Designing a minibinder for RNA polymerase subunit sigma-70

The target is RNA polymerase subunit sigma-70 from Actinomycetes, possibly a single domain of it.

Target sequence: MAIAVIADIMGSRKLDDRSAAQRTLDETIAAVEQDVPLAEQPLTPTVGDEQQGVYRELESALVSLLMIQLRLPDGLAFRFGIGVGEVRSVPSVHTELADGPGWYAARAAIETVHAREGRAVPRTRTWIVGAPGQDEVMESTIAASNAYLLVRDELVSAMSERERRLTYGRLIGRSQLELAAEEGITQPSVSKSLRNAGSAAIIEGVAALRREERS

Starting binder sequence: DKSDKKPWRRFEAALMLHALEILQYLKKNRHNSDSSRRVWKNARDILVDAFKKYFKDGDPDDDDDDDDKINDELRRLFRELFDDDDDDDDDR

Predicted starting complex, target first:
Amino acid sequence: MAIAVIADIMGSRKLDDRSAAQRTLDETIAAVEQDVPLAEQPLTPTVGDEQQGVYRELESALVSLLMIQLRLPDGLAFRFGIGVGEVRSVPSVHTELADGPGWYAARAAIETVHAREGRAVPRTRTWIVGAPGQDEVMESTIAASNAYLLVRDELVSAMSERERRLTYGRLIGRSQLELAAEEGITQPSVSKSLRNAGSAAIIEGVAALRREERS
Amino acid sequence: DKSDKKPWRRFEAALMLHALEILQYLKKNRHNSDSSRRVWKNARDILVDAFKKYFKDGDPDDDDDDDDKINDELRRLFRELFDDDDDDDDDR
């Protein structure tokens, strides 16, 4: 069982400098992996504006994708499709091809994000689909994860860039005093910004998800 | 297998708990954007379904006191957000 992730760049056709945007995305992904190494295969470009990655555990994907979202600067955002299922590498004359029901599920998931973003939930960024044959426990876990992602995406999308930086810093263990110095503001201002952003729910959620239940 | 299910049920409970905490934050701060109102409505539907499934799947053999505390907090937050019918007279 693996966790396949497909990501695409929101608004890629409207980007003024796609090469600069791609460098920023690559640097963000690398920085998140340096701070919290969770991916089995970090997100890397595949075709067009798509990125693909693999995680061993659902918790790892949920946390890693959140940290990417928080670290991206204003003007850049990913959509993520998460597939729960078997992944395989299929050799070809050019490269290894991503194959297996986990990748098909990830494709279905990112298509669901596109559909929901256009109408019902415009700030939706992440969705999970299980490959056929999941047991009831995993199906229940996926449902709960999607509920969590729906509200988490809305909260993160409402944050300012500074609020995302502060939340990210707290997630990697930096003190509010350190963050205040880095941001050039007071520690009470950091505390107020984190409260106004709803960061406590994000930080506590990540801590709970990363406890000894990370299977 | 009961031992294999316990870590997943704790993980699922944590997901629902923190989803409800985020939703409570969004409601209390009276975020008036069309996006936030749509998220609230859609999140309620999904959370209600997840909540029902989680408690329906409850194993009568499960005697873990930690699960009781998490489950009580889930019931409390769910009731606070959905049972008093603050949003609509027709819903509850």

Nothing here has been tested in a laboratory: all structures and effects on binding are a model's predictions.

Round 1. What does the replacement Phe11Tyr do in the binder's first helix?

Prediction: It scores far below the starting design, which is kept. Phe11 rests against the target's Leu58, Glu59, Thr141 and Leu209, and tyrosine keeps all of these except Leu58. Its added hydroxyl gains no hydrogen bond, so the likely cost is a polar group crowded into a partly oily site.

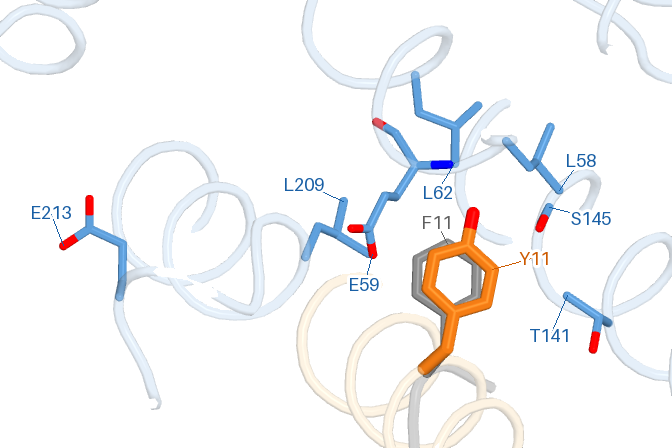
Phe11Tyr near Leu58, Glu59, Thr141 and Leu209, with the old side chain gray, the new one orange and target residues blue. Dashes in these pictures mark polar contacts in a single prediction; the text counts only contacts that most of the models share.

Round 2. What if Phe11Gly removes that side chain altogether?

Prediction: This also falls far below the starting design, so Phe11 stays. The model cannot place the variant reliably, leaving no new contacts to compare. Glycine presumably leaves the ring's space empty, and its flexibility may loosen the helix.

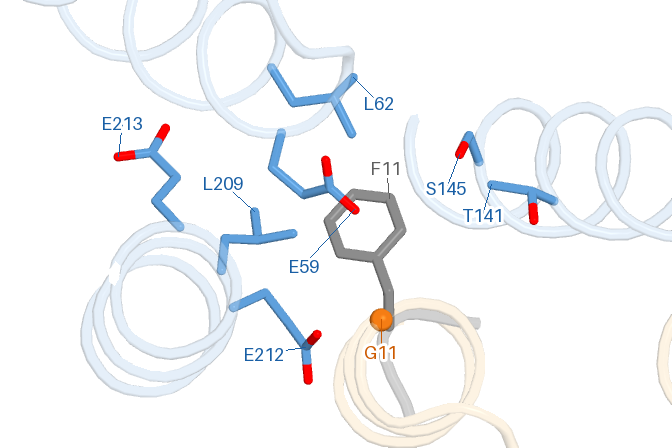
Phe11Gly, shown with the target's Glu59, Leu62, Thr141 and Leu209.

Round 3. How do Ile22Tyr and Tyr25Phe fare together, farther along the first helix?

Prediction: The pair scores far below the starting design and is dropped. Tyr22 retains isoleucine's contacts with the target's Tyr148, Val151, Arg152 and Leu155, reaches Ala201 and Ile202, and hydrogen-bonds to the Ala201 backbone. Phe25 still lies against the target's Leu155, Ala197 and Gly198, but gives up tyrosine's hydrogen bond to the Asn196 backbone. This round alone cannot divide the loss between the replacements.

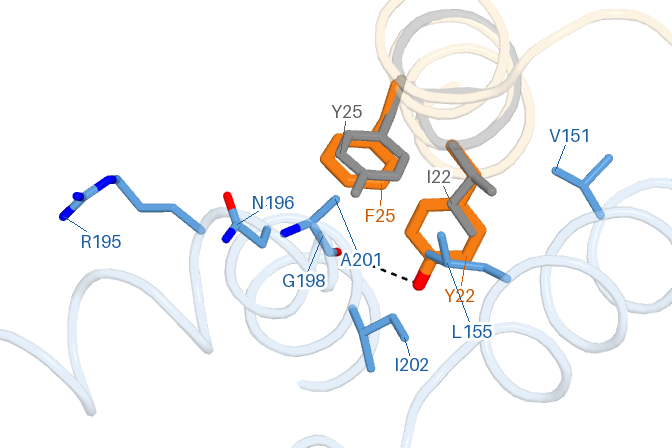
Ile22Tyr and Tyr25Phe among target residues Val151, Leu155, Asn196, Ala201 and Ile202.

Round 4. What comes of a larger ring, with Tyr25Trp?

Prediction: It scores above the starting design and becomes the best design so far. Tryptophan loses the hydrogen bond to the target's Asn196 backbone, but lies against that residue as well as Leu155, Ala197 and Gly198. Meanwhile Arg30, in a binder loop, forms its own bond to that backbone. The broader ring plausibly covers this patch more fully while arginine supplies the polar partner.

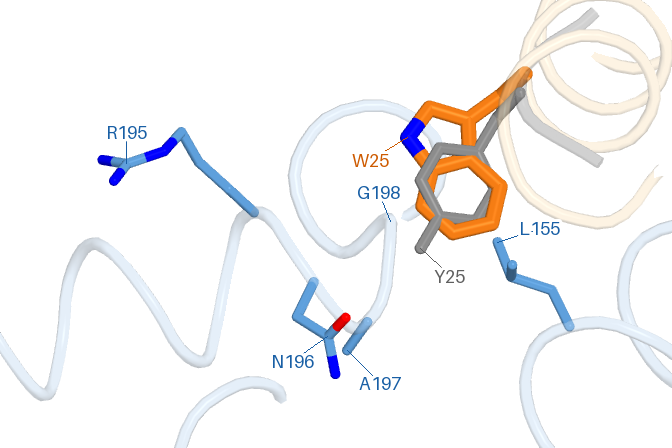
Tyr25Trp beside the target's Leu155, Asn196, Ala197 and Gly198.

Round 5. With Trp25 in place, what does Ile22Tyr do alone?

Prediction: The result is far below the best design so far, and isoleucine is kept. Tyrosine again adds the target's Ala201 and Ile202 to isoleucine's contacts. Elsewhere some contacts form, while binder Lys5 loses target Val137 and binder Ile46 loses target Trp127. The ring may be too bulky here, shifting how the binder sits. Touching more of the target need not mean fitting it better.

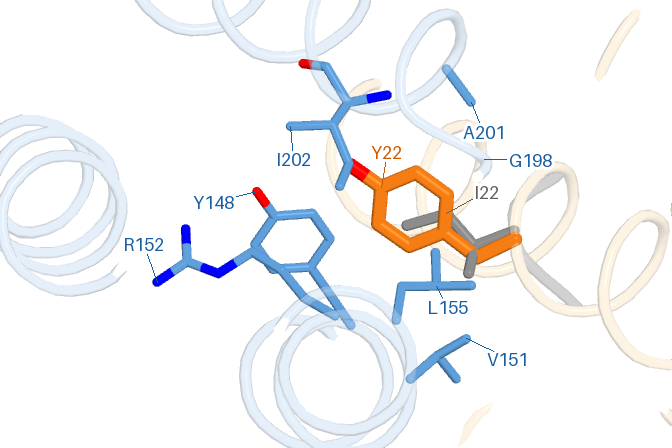
Ile22Tyr with target residues Tyr148, Val151, Arg152, Leu155, Ala201 and Ile202.

Round 6. What happens with Trp8Val in the first helix and Arg30Asn in the loop?

Prediction: The score is about level with the best design so far, and neither is adopted. Trp8 covers the target's Val137, Met138 and Thr141, and Arg30 bonds to its Asn196 backbone, whereas neither new residue holds a lasting contact. Binder Arg38 gains a hydrogen bond to the target's Arg119 backbone. The lost contacts appear either dispensable or offset.

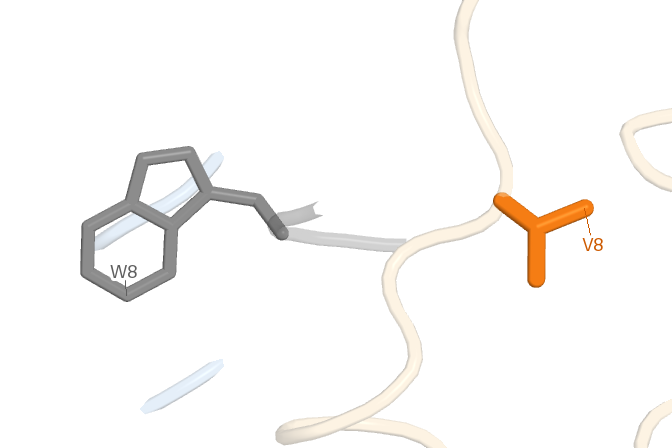
Trp8Val, with the old binder overlaid on the new pose and no target residue near enough to draw.

Round 7. How does the first helix respond to Glu12Phe?

Prediction: This variant scores far below the best design so far and is set aside. Glu12 touches the target's Ser140 and Thr141 and hydrogen-bonds to Ser140. Phenylalanine touches both and reaches Ala144, but cannot make the bond. Binder Arg30 also loses its bond to target Asn196. Ring bulk, perhaps combined with lost polarity, may be disturbing the fit.

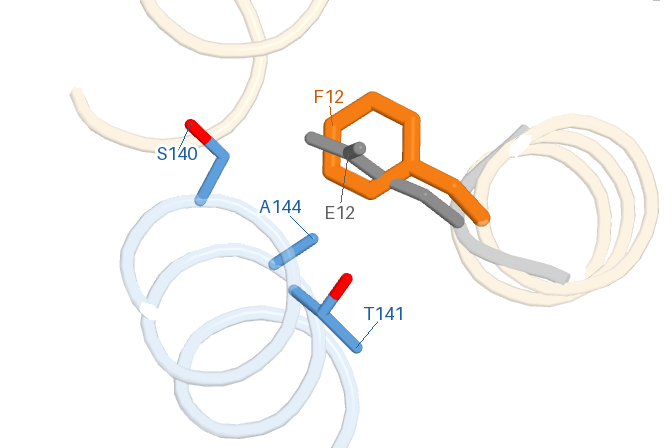
Glu12Phe next to the target's Ser140, Thr141 and Ala144.

Round 8. What about the neighboring replacements Glu21Ile and Ile22Gln?

Prediction: Together they score above the best design so far, and both are carried forward with Trp25. Glu21 sits near the target's Glu204, another negative charge; isoleucine removes that pairing and touches target Ala201. Gln22 preserves the contacts of Ile22 and adds a hydrogen bond to the target's Tyr148 backbone. Relief of repulsion and a slender hydrogen-bonding side chain could each help, but neither is tested alone.

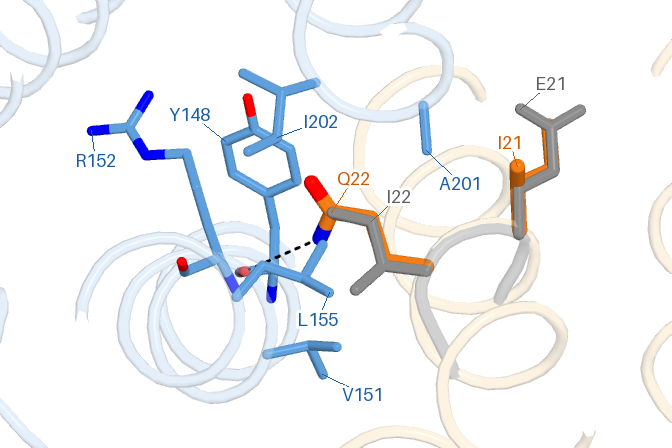
Glu21Ile and Ile22Gln near target residues Tyr148, Val151, Arg152, Leu155 and Ala201.

Round 9. Does Ala14Thr, in the first helix, make a difference?

Prediction: It roughly ties with the best design so far, so alanine stays. Ala14 only grazes the target's Leu209 and Glu212, while threonine settles against Ala208 and Glu212. The added contact seems worth little, or may be offset by threonine's weaker preference for helices.

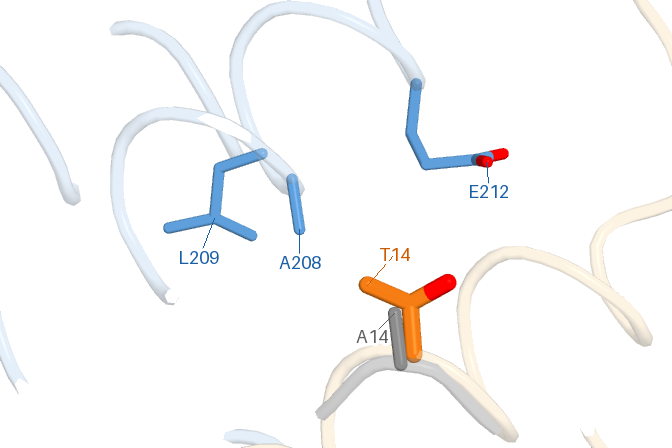
Ala14Thr alongside the target's Ala208, Leu209 and Glu212.

Round 10. What does a small polar side chain do in Glu12Ser?

Prediction: The variant scores on a par with the best design so far and is not kept. Serine touches the target's Thr141 and lacks glutamate's bond to Ser140, while binder Lys6 gains salt bridges to target Glu57 and Glu59. The Ser140 bond thus looks replaceable, making bulk the likelier problem with phenylalanine.

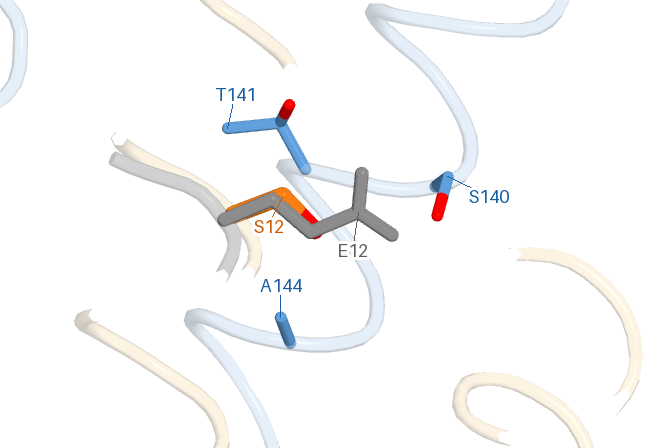
Glu12Ser with target residues Ser140, Thr141 and Ala144.

Round 11. What follows when Phe11Leu trades the ring for a branched chain?

Prediction: Leucine scores about even with the best design so far, and Phe11 remains. It keeps contact with the target's Glu59, Thr141 and Glu212 but not Leu58 or Leu209. Set beside tyrosine and glycine, this suggests that the site needs a substantial nonpolar side chain, which need not be aromatic.

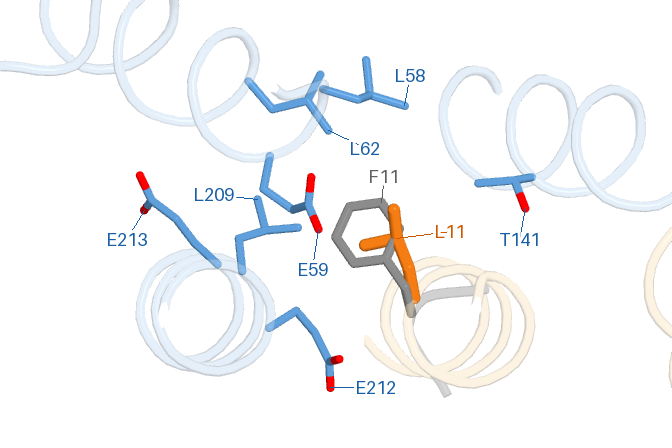
Phe11Leu amid the target's Leu58, Glu59, Thr141, Leu209 and Glu212.

Round 12. And what does leucine do a helical turn earlier, in Trp8Leu?

Prediction: The score hardly moves from that of the best design so far, which retains Trp8. Leucine meets the same target residues, Val137, Met138 and Thr141. As the valine variant also suggests, a large ring seems unnecessary here.

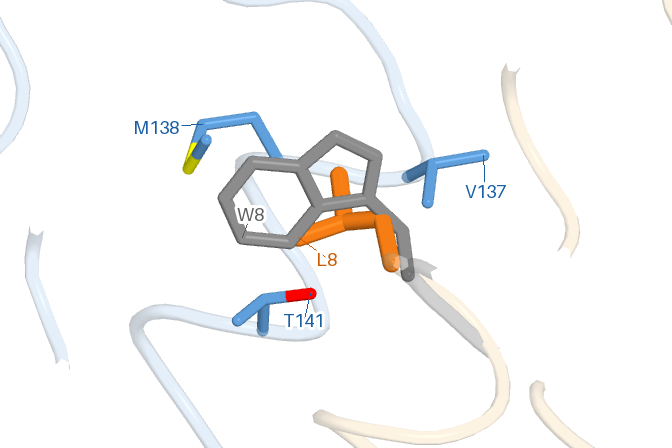
Trp8Leu beside target residues Val137, Met138 and Thr141.

Round 13. How do Ala43Ile and Lys53Glu fare in the binder's second helix?

Prediction: They score below the best design so far, and both are discarded. Ala43 lightly brushes the target's Ala147, Leu150 and Val151, whereas isoleucine presses against Leu150 and Glu154. Position 53 touches target Ser140 either way, and binder Gln22 loses its bond to the target's Tyr148 backbone. Crowding at 43 or a negative charge near the target's Glu136 and Glu139 could be responsible; the round does not separate them.

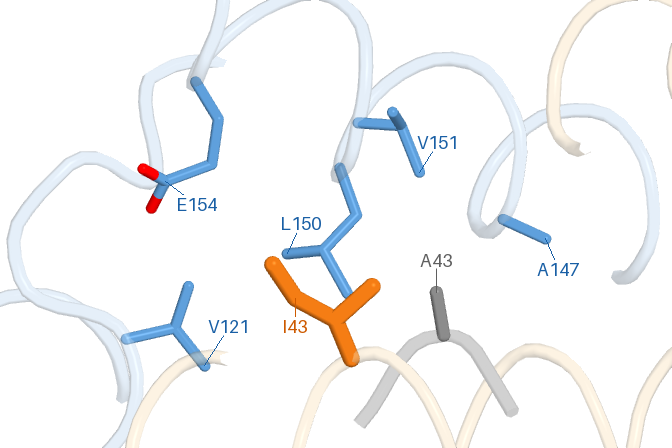
Ala43Ile with the target's Ala147, Leu150, Val151 and Glu154.

Round 14. What is the effect of Asn42Ala, also in the second helix?

Prediction: It scores about level with the best design so far, and asparagine is retained. Asn42 hydrogen-bonds to the target's Arg116 and leans on Val121, while alanine only skims Val121 and Leu150. Those asparagine contacts apparently contribute little.

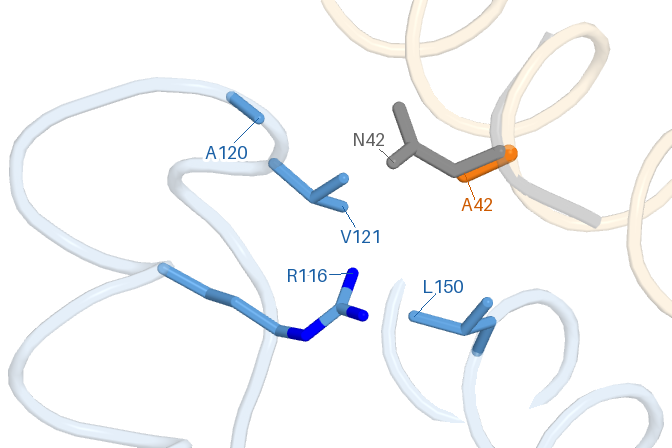
Asn42Ala near target residues Arg116, Ala120, Val121 and Leu150.

Round 15. What happens when Lys53Met removes a charge from that helix?

Prediction: The result is close to a tie with the best design so far, so lysine stays. Lys53 contacts the target's Ser140, whereas methionine scarcely reaches Ser140 or Glu136. Binder Lys56 gains a salt bridge to target Glu136, which may compensate. A positive charge at 53 seems optional.

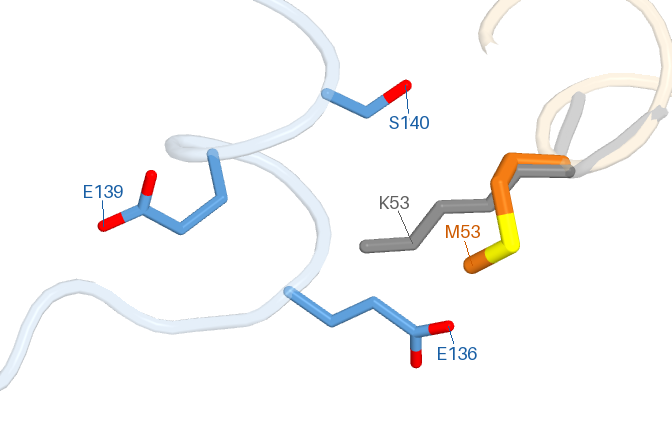
Lys53Met beside the target's Glu136, Glu139 and Ser140.

Which design is best overall? It is the one from round 8, carrying Glu21Ile, Ile22Gln and Tyr25Trp. It scores far above the starting design, and its interface is predicted with confidence.

Final binder sequence: DKSDKKPWRRFEAALMLHALIQLQWLKKNRHNSDSSRRVWKNARDILVDAFKKYFKDGDPDDDDDDDDKINDELRRLFRELFDDDDDDDDDR

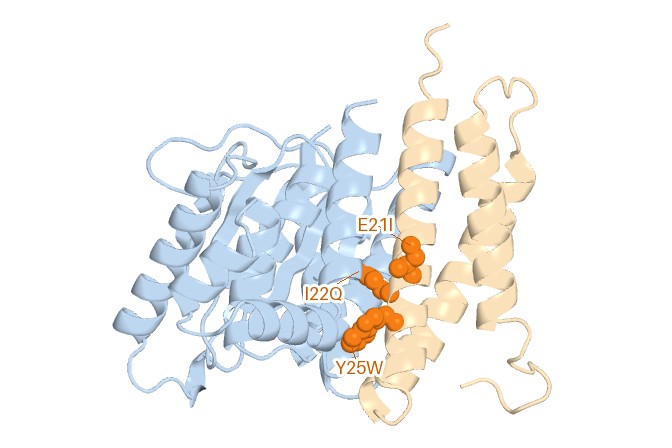
The whole final complex, with the target pale blue, the binder pale orange and side chains that differ from the start as orange spheres.

What does this target want from a binder? The predictions favor a first helix with a sizable nonpolar side chain at 11, either phenylalanine or leucine, and tryptophan at 25 against the target's Leu155 and Asn196 to Gly198. They also favor, as a pair, uncharged isoleucine at 21 and hydrogen-bonding glutamine at 22. In the modelled interface, binder Leu15 and His18 lie against target Tyr148, and binder Ser35 and Ser36 bond to target Glu154, though none of these is varied.

Binder positions 8, 14, 30, 42 and 53 each accept some replacement with little predicted change, and 12 takes glutamate or serine. The predictions argue against glycine or tyrosine at 11, phenylalanine at 12, tyrosine at 22, and isoleucine at 43 combined with glutamate at 53.